# Reshaping an antibody against a Salmonella helix-turn-helix regulator

An aspartate near the target's C terminus sat ringed by antibody hydrogen-bond donors, with a hydrophobic patch and a row of lysines completing the site. The target was a helix-turn-helix transcriptional regulator from Salmonella enterica, and the binder was an antibody Fv. All binding effects described here were estimated from computed structures and have not been tested in the laboratory.

Target sequence: MHMNDDISCLFHSVSLELTSEKVALLIMSDYSKSWTIEELANNLLMSPSLFKKKMYNEVGSITTFINKLKLTEALRRLRTTNESVSKIATFLGYNSVSYFSKVFKKHLDLHPTDLRLKR

Starting antibody: VH: QVQLVQSGAEVKKPGSSVKVSCKASGGTSSLYGVSWVRQAPGQGLEYLGYIVPISGSANYNEKFKGRVTITADKSTSTAYMELSSLRSEDTAVYYCARRGIDPFDDRSYILVWGQGTMVTVSS VL: DVVMTQSPLSLPVTLGQPASISCRSSQSLLDDDFPPSLNWFQQRPGQSPRRLIYKASTRDSGVPDRFSGSGSGTDFTLKISRVEAEDVGVYYCMQSEFWPYTFGQGTKLEIK

Co-folded model of the target and the binder:
């Protein structure tokens, strides 16, 4: 239900050609959901093997791609809200703040608090 | 296309301070980090610290904490490194280096270096 | 602080021959999910450093494919398959896993 509502709005204005663009819309519709390859493939009306092949060709690692999407939203929230790092990690569907911080560090060479305004 | 231009060489006396500037041109992103690294004559490279200009958050190598201050002016795209209580062993070329903070940069933090600023500390 | 130890510190090489530079970390850079945060820099005489390799094995943009990086954990290697005259300079490894980020001592590559 919620996936169809968000995706339907976007399809009216832009033709999505890439599988990764369609995945981005699904992830952004509910950052906290833990998606399996099968769930993503089914939502895009693809077999899992075709889905993996297309995603590999487009972005290489599906996990890395999803983490980059979540980190983009994390950056926005760290800069524009007072939400705790823990709350942001939970919103993005990470199992722990320490894992979220590691993902953040590995992609950006920064700790999430480096994006906070000094008080 | 980002270019970093640093301020000119300086000759300083022991006990004084130096402030080196690093101005970025050609970039449009507001999300980047600026690092400061130095190299004494005939020596290797040493990390002093970094700043994230959008937040103003700076982090320092503990070796230099208390003597180094790193700041940024977002409106001029300029970062600064100030080193106080100068000693002769602070004679070095000081480099700034900048990278973007964009999760989708596949080249992973395109790293651009300034030309270096020679700081000579002599009595 | 993580200590990065390079060997050799001086590397004379015959033009056209391979070169190999070792970098050892005092602390493991191994990660289950991510490549090691290990970088290689080249500094030609009189120039600013230039990154060659990041994440242990990924060449930076514009870096010739004769440069390759490998390794994990504590042991890393930069290889040049065929040394050219323009490769003269000092090569540094740097770890960017643990703050403060630290460099190796440098390896001076010279044509003999």
């Amino acid at each position: 239900m919620h996936m169809n509502d968000d995706i339907s709005c976007l399809f009216h204005s832009v033709s999505l050609e890439l599988t990764s663009e369609k995945v981005a819309l699904l992830i952004m519709s509910d950052y906290s959901k833990s998606w399996t390859i099968e769930e993503l493939a089914n939502n895009l009306l693809m077999s899992p093997s075709l889905f993996k092949k297309k995603m590999y060709n487009e972005v290489g690692s599906i996990t890395t791609f999803i983490n980059k999407l979540k980190l983009t939203e994390a950056l926005r929230r760290l800069r524009t809200t007072n939400e705790s790092v823990s709350k942001i990690a939970t919103f993005l569907g990470y199992n722990s703040v320490s894992y979220f911080s590691k993902v953040f560090k590995k992609h950006l060479d920064l700790h999430p608090t480096d994006l906070r305004l000094k008080r | 296309q980002v270019q970093l231009v640093q301020s000119g060489a300086e000759v300083k006396k022991p006990g004084s301070s130096v402030k080196v500037s690093c101005k970025a041109s050609g970039g449009t992103s507001s999300l980047y980090g600026v690092s400061w690294v130095r190299q004494a004559p005939g020596q290797g490279l040493e990390y002093l610290g970094y700043i994230v200009p959008i937040s103003g958050s700076a982090n320092y190598n503990e070796k230099f904490k208390g003597r180094v201050t790193i700041t940024a002016d977002k409106s001029t795209s300029t970062a600064y490194m100030e080193l106080s209580s100068l000693r002769s062993e602070d004679t070095a070329v000081y480099y700034c280096a900048r990278r973007g903070i964009d999760p989708f940069d596949d080249r992973s933090y395109i790293l651009v270096w300034g030309q270096g600023t020679m700081v000579t500390v002599s009595s | 602080d993580v200590v990065m130890t390079q060997s050799p510190l001086s590397l004379p090489v015959t033009l056209g021959q391979p070169a190999s530079i070792s970098c050892r970390s005092s602390q493991s850079l191994l990660d289950d999910d991510f490549p090691p945060s290990l970088n290689w820099f080249q500094q030609r005489p009189g120039q600013s450093p230039r990154r060659l390799i990041y994440k242990a094995s990924t060449r930076d943009s514009g870096v010739p494919d004769r440069f390759s990086g490998s390794g994990s954990g504590t042991d890393f290697t930069l290889k040049i398959s065929r040394v050219e005259a323009e490769d003269v300079g000092v090569y540094y490894c740097m770890q960017s896993e643990f703050w403060p980020y630290t460099f190796g001592q440098g390896t001076k590559l010279e044509i003999k």

HC and LC mark the antibody's heavy and light chains, each numbered sequentially, and residues without a chain label belong to the target. Initially, CDR-H2 surrounded that aspartate, D114, while CDR-H3 covered the hydrophobic patch and the LC faced K102, K105 and K106. Each round applied swaps to the parent, the best design so far.

## Round 1: HC N59->H + HC P103->L

HC N59 had hydrogen-bonded to D114, and HC P103 had nestled against K68, L71, L75 and L108. Histidine and leucine in their places were strongly disfavored by the calculation. No reliable pose emerged, though both larger side chains may have fitted poorly.

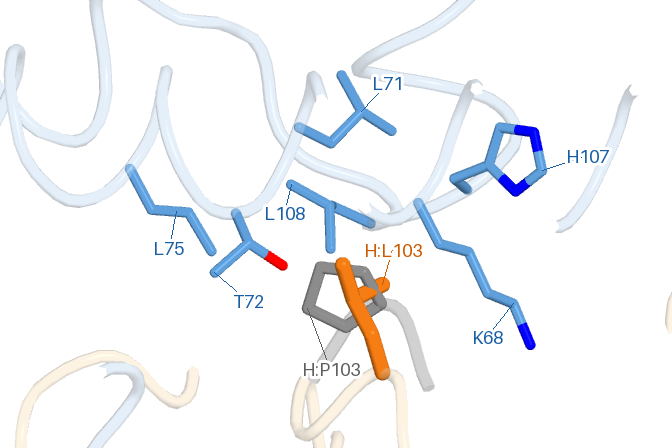
HC P103->L beside K68, L71, L75 and L108, with the old side chain gray, the new one orange and target residues blue. These views use one predicted model apiece and draw its polar contacts as dashes; a bond that most other predictions lack is treated as absent in the text.

## Round 2: HC G56->L + LC E97->T

Leucine replaced HC G56, which grazed K118, and threonine replaced LC E97, a salt-bridge partner of K106. The predicted loss was large, and the binding geometry became uncertain. Removing the charge or stiffening the loop could each have contributed.

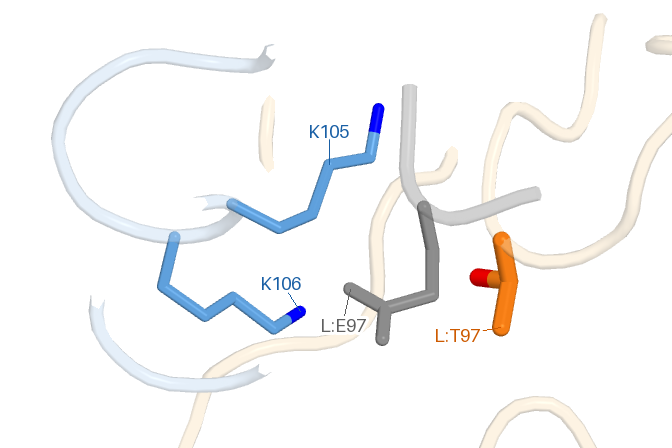
LC E97->T near K105 and K106.

## Round 3: HC Y109->N + LC D31->E

HC Y109 had bonded to the H107 backbone, while LC D31 paired with K102 and touched K106. The modelled interaction got much weaker, leaving no dependable pose. Asparagine may have been too short, or glutamate too long despite keeping the charge.

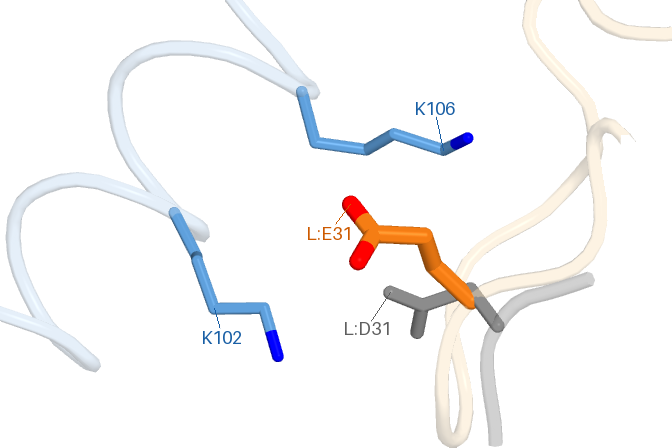
LC D31->E with K102 and K106.

## Round 4: HC R99->Y + HC P103->S + LC F34->P

HC R99 had bonded to the L108 backbone, HC P103 occupied the leucine patch, and LC F34 lay against K102, V103 and K106. These swaps were predicted to diminish binding sharply. The antibody could not be placed with confidence, so lost nonpolar packing was only one possible cause.

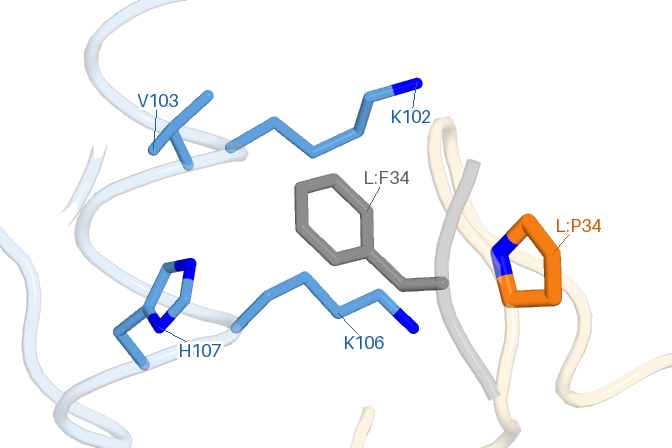
LC F34->P laid onto the parent's pose, near K102, V103 and K106.

## Round 5: HC S55->G + HC F104->R

HC S55 had bonded to the D114 backbone and touched L115 and R116, while HC F104 rested on F65, K68 and L69. Glycine and arginine brought a large predicted loss and no trustworthy pose. A positive charge plausibly suited neither the nonpolar surface nor nearby K68. The starting design remained the parent.

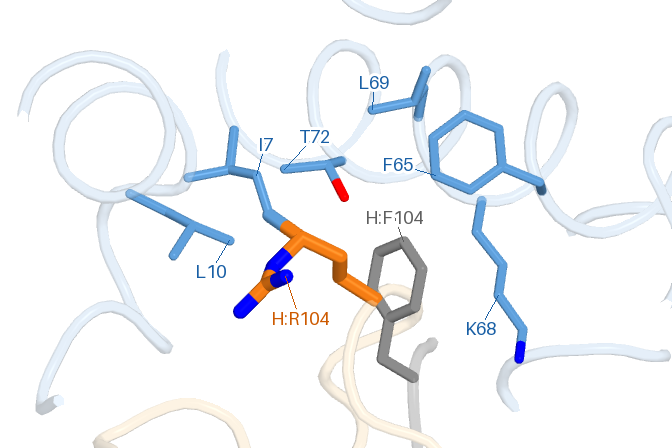
HC F104->R beside F65, K68 and L69.

## Round 6: HC S57->N + LC Y101->K

HC S57 had leaned on D114, and LC Y101 had packed against and hydrogen-bonded to K105. Asparagine and lysine were favored by the calculation, and both were carried forward.

HC N57 bonded to the backbones of T113, D114 and R116, while LC K101 formed a salt bridge with D109. An amide both donates and accepts hydrogen bonds, which probably suited this exposed backbone, and the lysine met an opposite charge. Their separate contributions were unresolved.

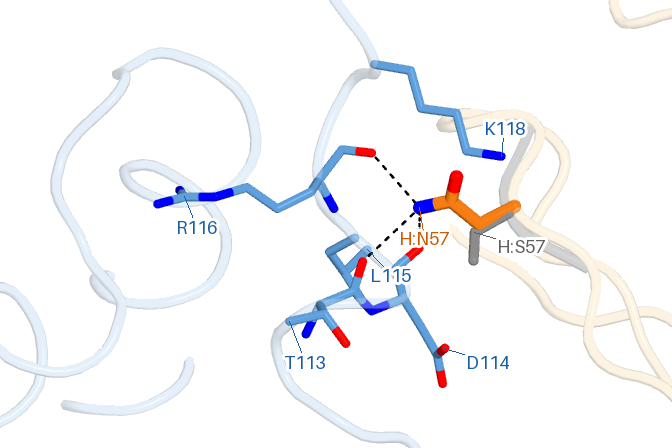
HC S57->N alongside T113, D114 and R116.

## Round 7: HC I101->L + LC F34->T

HC I101 had touched L108 and L110, and LC F34 had covered K102, V103 and K106. With leucine and threonine, the modelled interaction became far weaker. Leucine kept the same partners, but threonine reached only K106, and the bond from HC N59 to D114 disappeared. Losing the broad aromatic face was a likely contributor.

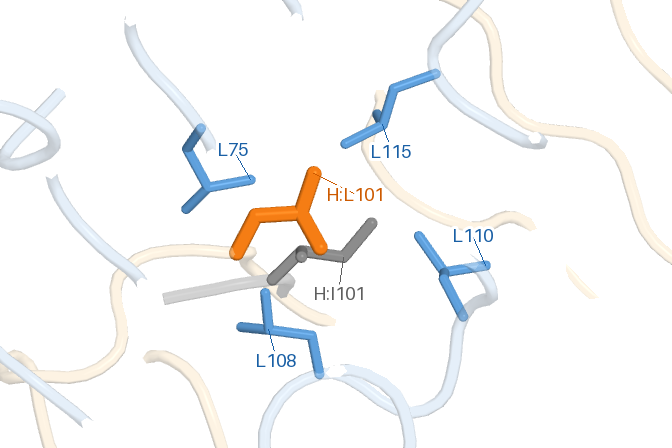
HC I101->L next to L108 and L110.

## Round 8: HC D102->P + HC Y109->F

HC D102 had only brushed L108, whereas HC Y109 bonded to the H107 backbone. The calculation heavily disfavored this pair. Neither new residue held a lasting contact, and HC R99 lost its bond to L108. Phenylalanine lacks tyrosine's hydroxyl, and proline may have distorted the loop.

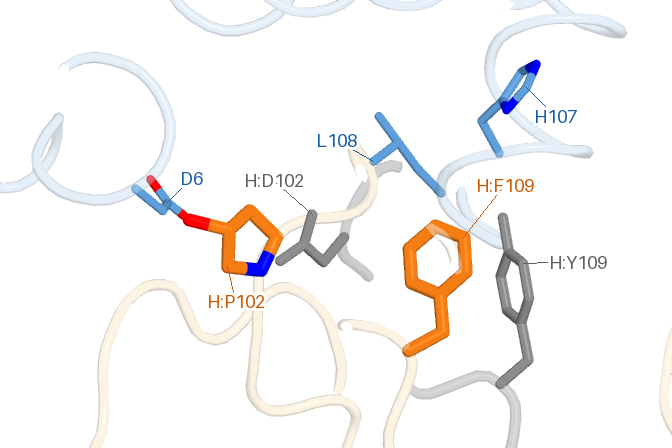
HC D102->P + HC Y109->F near H107 and L108.

## Round 9: HC P103->H + LC F34->W

Larger rings replaced HC P103 on the leucine patch and LC F34 beside V103. A large predicted loss followed. Tryptophan still packed against V103, K106 and H107, but histidine made no stable contact, and HC R99 and HC I101 let go of L108. The patch probably accommodated compact proline better than a polar ring.

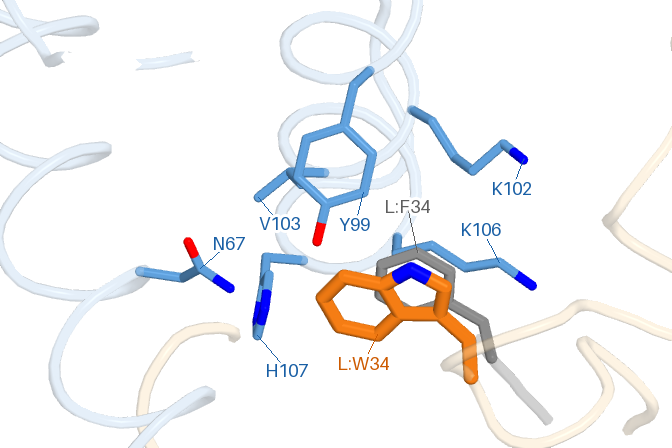
LC F34->W among K102, V103, K106 and H107.

## Round 10: HC S55->E + HC N57->K

Charged residues replaced HC S55 and HC N57, both bonded to the backbone around D114. Binding was predicted to diminish greatly, and no convincing pose was found. Long, charged side chains presumably could not reproduce those close hydrogen bonds.

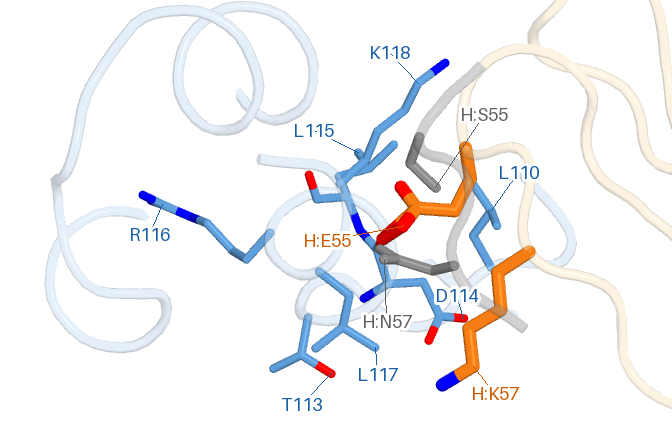
HC S55->E + HC N57->K around T113, D114, L115 and R116.

## Round 11: HC L31->I + HC Y109->W

HC L31 had rested against R79, and HC Y109 had bonded to the H107 backbone. Isoleucine and tryptophan left predicted binding essentially unchanged, so the parent stayed. Isoleucine preserved the R79 contact, while tryptophan lay against H107 and L108, perhaps making up for the lost hydrogen bond with packing.

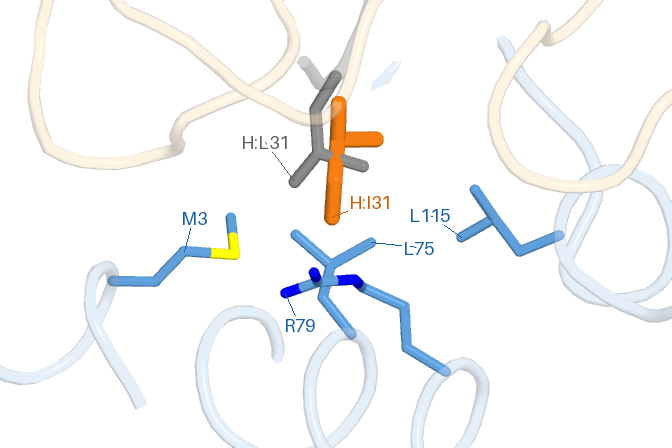
HC L31->I near L75 and R79.

## Round 12: HC S30->N + HC N57->I + HC F104->I

HC S30 had skimmed R79, HC N57 held the backbone around D114, and HC F104 covered F65, K68 and L69. The modelled interaction weakened markedly. HC N30 found no steady partner, HC I57 touched D114 without hydrogen bonds, and HC I104 merely grazed I7, K68 and T72. Losing the amide, the ring or both probably explained the drop.

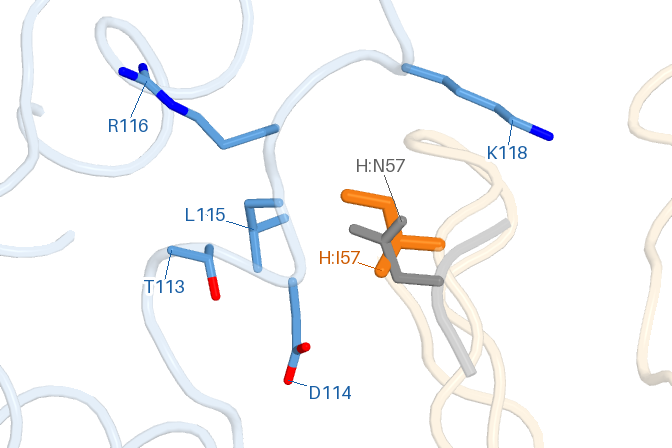
HC N57->I beside T113, D114 and R116.

## Round 13: LC S37->T + LC T58->N

LC S37 had lightly touched K106, and LC T58 had no persistent contact. Threonine and asparagine were predicted to boost binding, and both entered the parent. Neither engaged the target steadily, but HC Y109 gained packing and a backbone hydrogen bond with L108. Any benefit was apparently indirect.

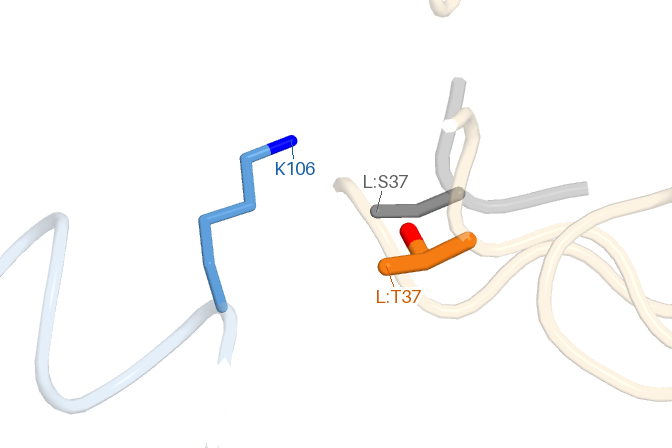
LC S37->T near K106.

## Round 14: LC T37->S + LC K101->Y

These swaps restored the original residues at LC T37, which lacked a steady partner, and LC K101, which paired with D109. The result was strongly disfavored by the calculation. Serine bonded to K106 and tyrosine to K105, but the salt bridge vanished and HC N57 lost hold of D114. The new hydrogen bonds seemingly counted for less than the contacts lost.

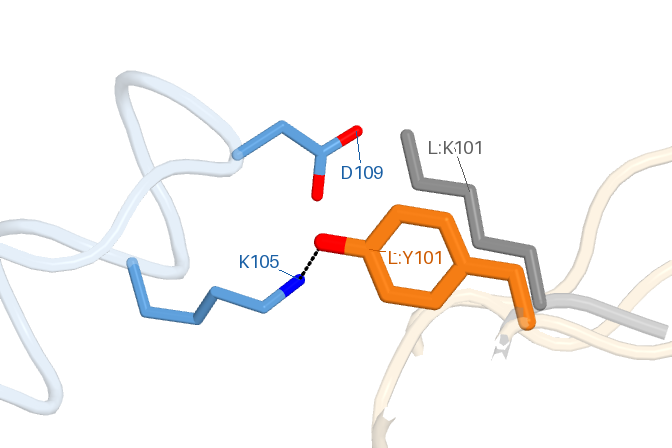
LC K101->Y with K105 and D109.

## Round 15: HC V52->E + LC P35->Y

HC V52 had packed against L110, and LC P35 had just reached K106. Glutamate and tyrosine produced a steep predicted loss. HC E52 formed a salt bridge with R79 and the LC Y35 backbone bonded to K106, yet the antibody shifted. HC I101 lost L75 and L110, and HC P103 lost L71, suggesting that the polar contacts came at the expense of hydrophobic packing.

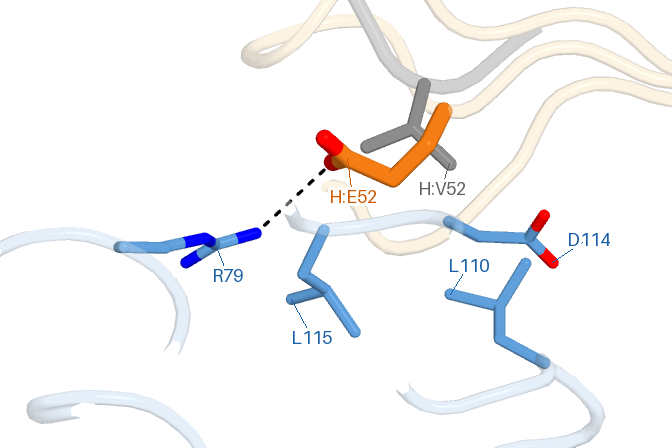
HC V52->E amid R79, L110, D114 and L115.

## Round 16: HC L31->D + LC S96->N + LC K101->Y

HC L31 had touched L75 and R79, the LC S96 backbone bonded to K105, and LC K101 paired with D109. Together, the swaps were predicted to diminish binding severely. Aspartate paired with R79, asparagine added a bond to D109, and tyrosine bonded to K105. These probably could not repay the lost D109 salt bridge, L75 packing and contacts between HC Y109 and L108.

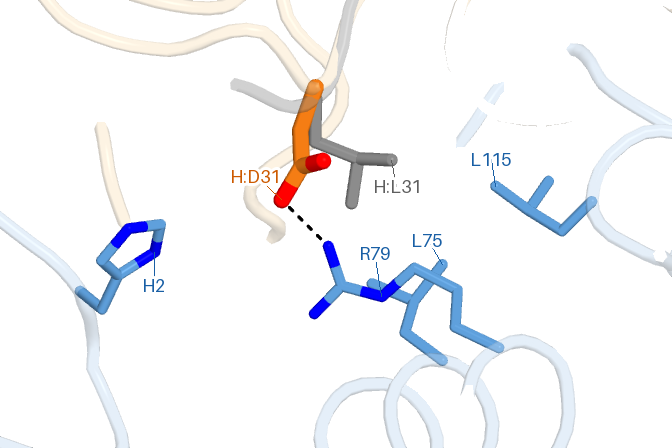
HC L31->D beside L75 and R79.

## Round 17: HC G33->I + HC D105->S + HC R107->G

None of these HC positions had touched the target consistently. With isoleucine, serine and glycine installed, the modelled interaction got stronger, and all were kept.

HC I33 only grazed L110, HC G107 brushed H107, and HC S105 made no steady contact. However, the unchanged HC D106 now packed against K68 and hydrogen-bonded to H107, although some packing elsewhere was lost. Replacing its charged neighbours may have freed it to turn toward the target.

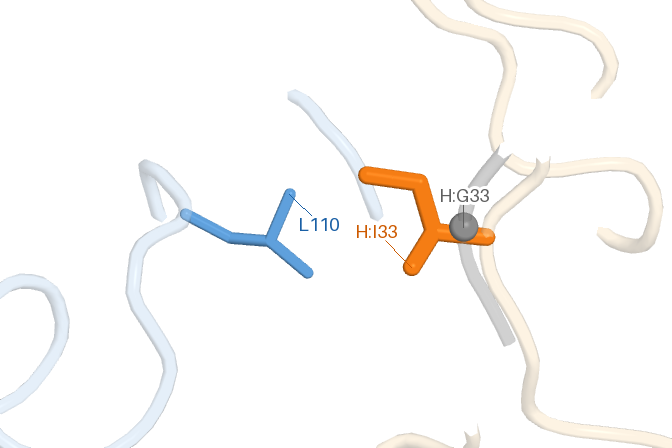
HC G33->I near L110.

## The resulting antibody

The best design came from round 17 and carried HC G33->I + HC S57->N + HC D105->S + HC R107->G + LC S37->T + LC T58->N + LC Y101->K. It showed a large predicted gain over the start, with a confidently modelled interface.

Final antibody: VH: QVQLVQSGAEVKKPGSSVKVSCKASGGTSSLYIVSWVRQAPGQGLEYLGYIVPISGNANYNEKFKGRVTITADKSTSTAYMELSSLRSEDTAVYYCARRGIDPFSDGSYILVWGQGTMVTVSS VL: DVVMTQSPLSLPVTLGQPASISCRSSQSLLDDDFPPTLNWFQQRPGQSPRRLIYKASNRDSGVPDRFSGSGSGTDFTLKISRVEAEDVGVYYCMQSEFWPKTFGQGTKLEIK

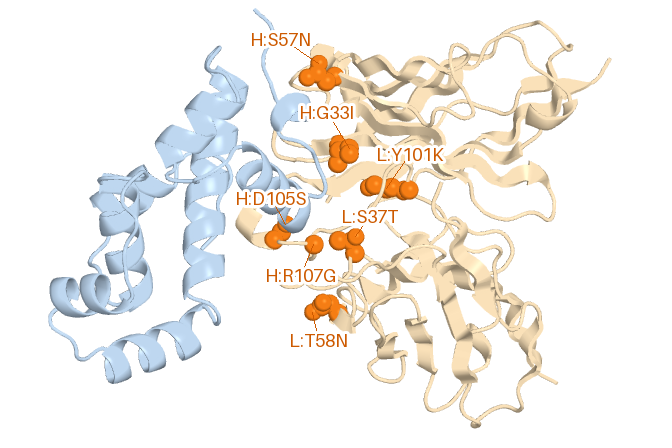
The whole final complex, with the target pale blue, the antibody pale orange and side chains that differ from the start as orange spheres.

## What this target wants from a binder

Because swaps always came in groups, preferences at single positions remained inferences. Around D114, the predictions favored neutral hydrogen-bonding side chains: HC Y50, HC S55, HC N57 and HC N59. On the hydrophobic patch they favored aliphatic HC I101, compact HC P103 and aromatic HC F104, with HC R99 holding the backbone at L108 and D109. Leucine or isoleucine served at HC position 31, against R79.

The favored design also matched charges, pairing LC K101 with D109, LC D31 with K102 and K106, LC E97 with K106, and HC D106 with K68. Aromatic LC F34 covered V103 and the neighbouring lysines.

The calculation disfavored variants that replaced HC P103, removed the rings of HC F104 or LC F34, put charges into CDR-H2, or gave up the D109 salt bridge. New polar contacts did not rescue designs that lost established packing, whereas some predicted gains came from positions with little direct contact, probably by helping other residues reach the target.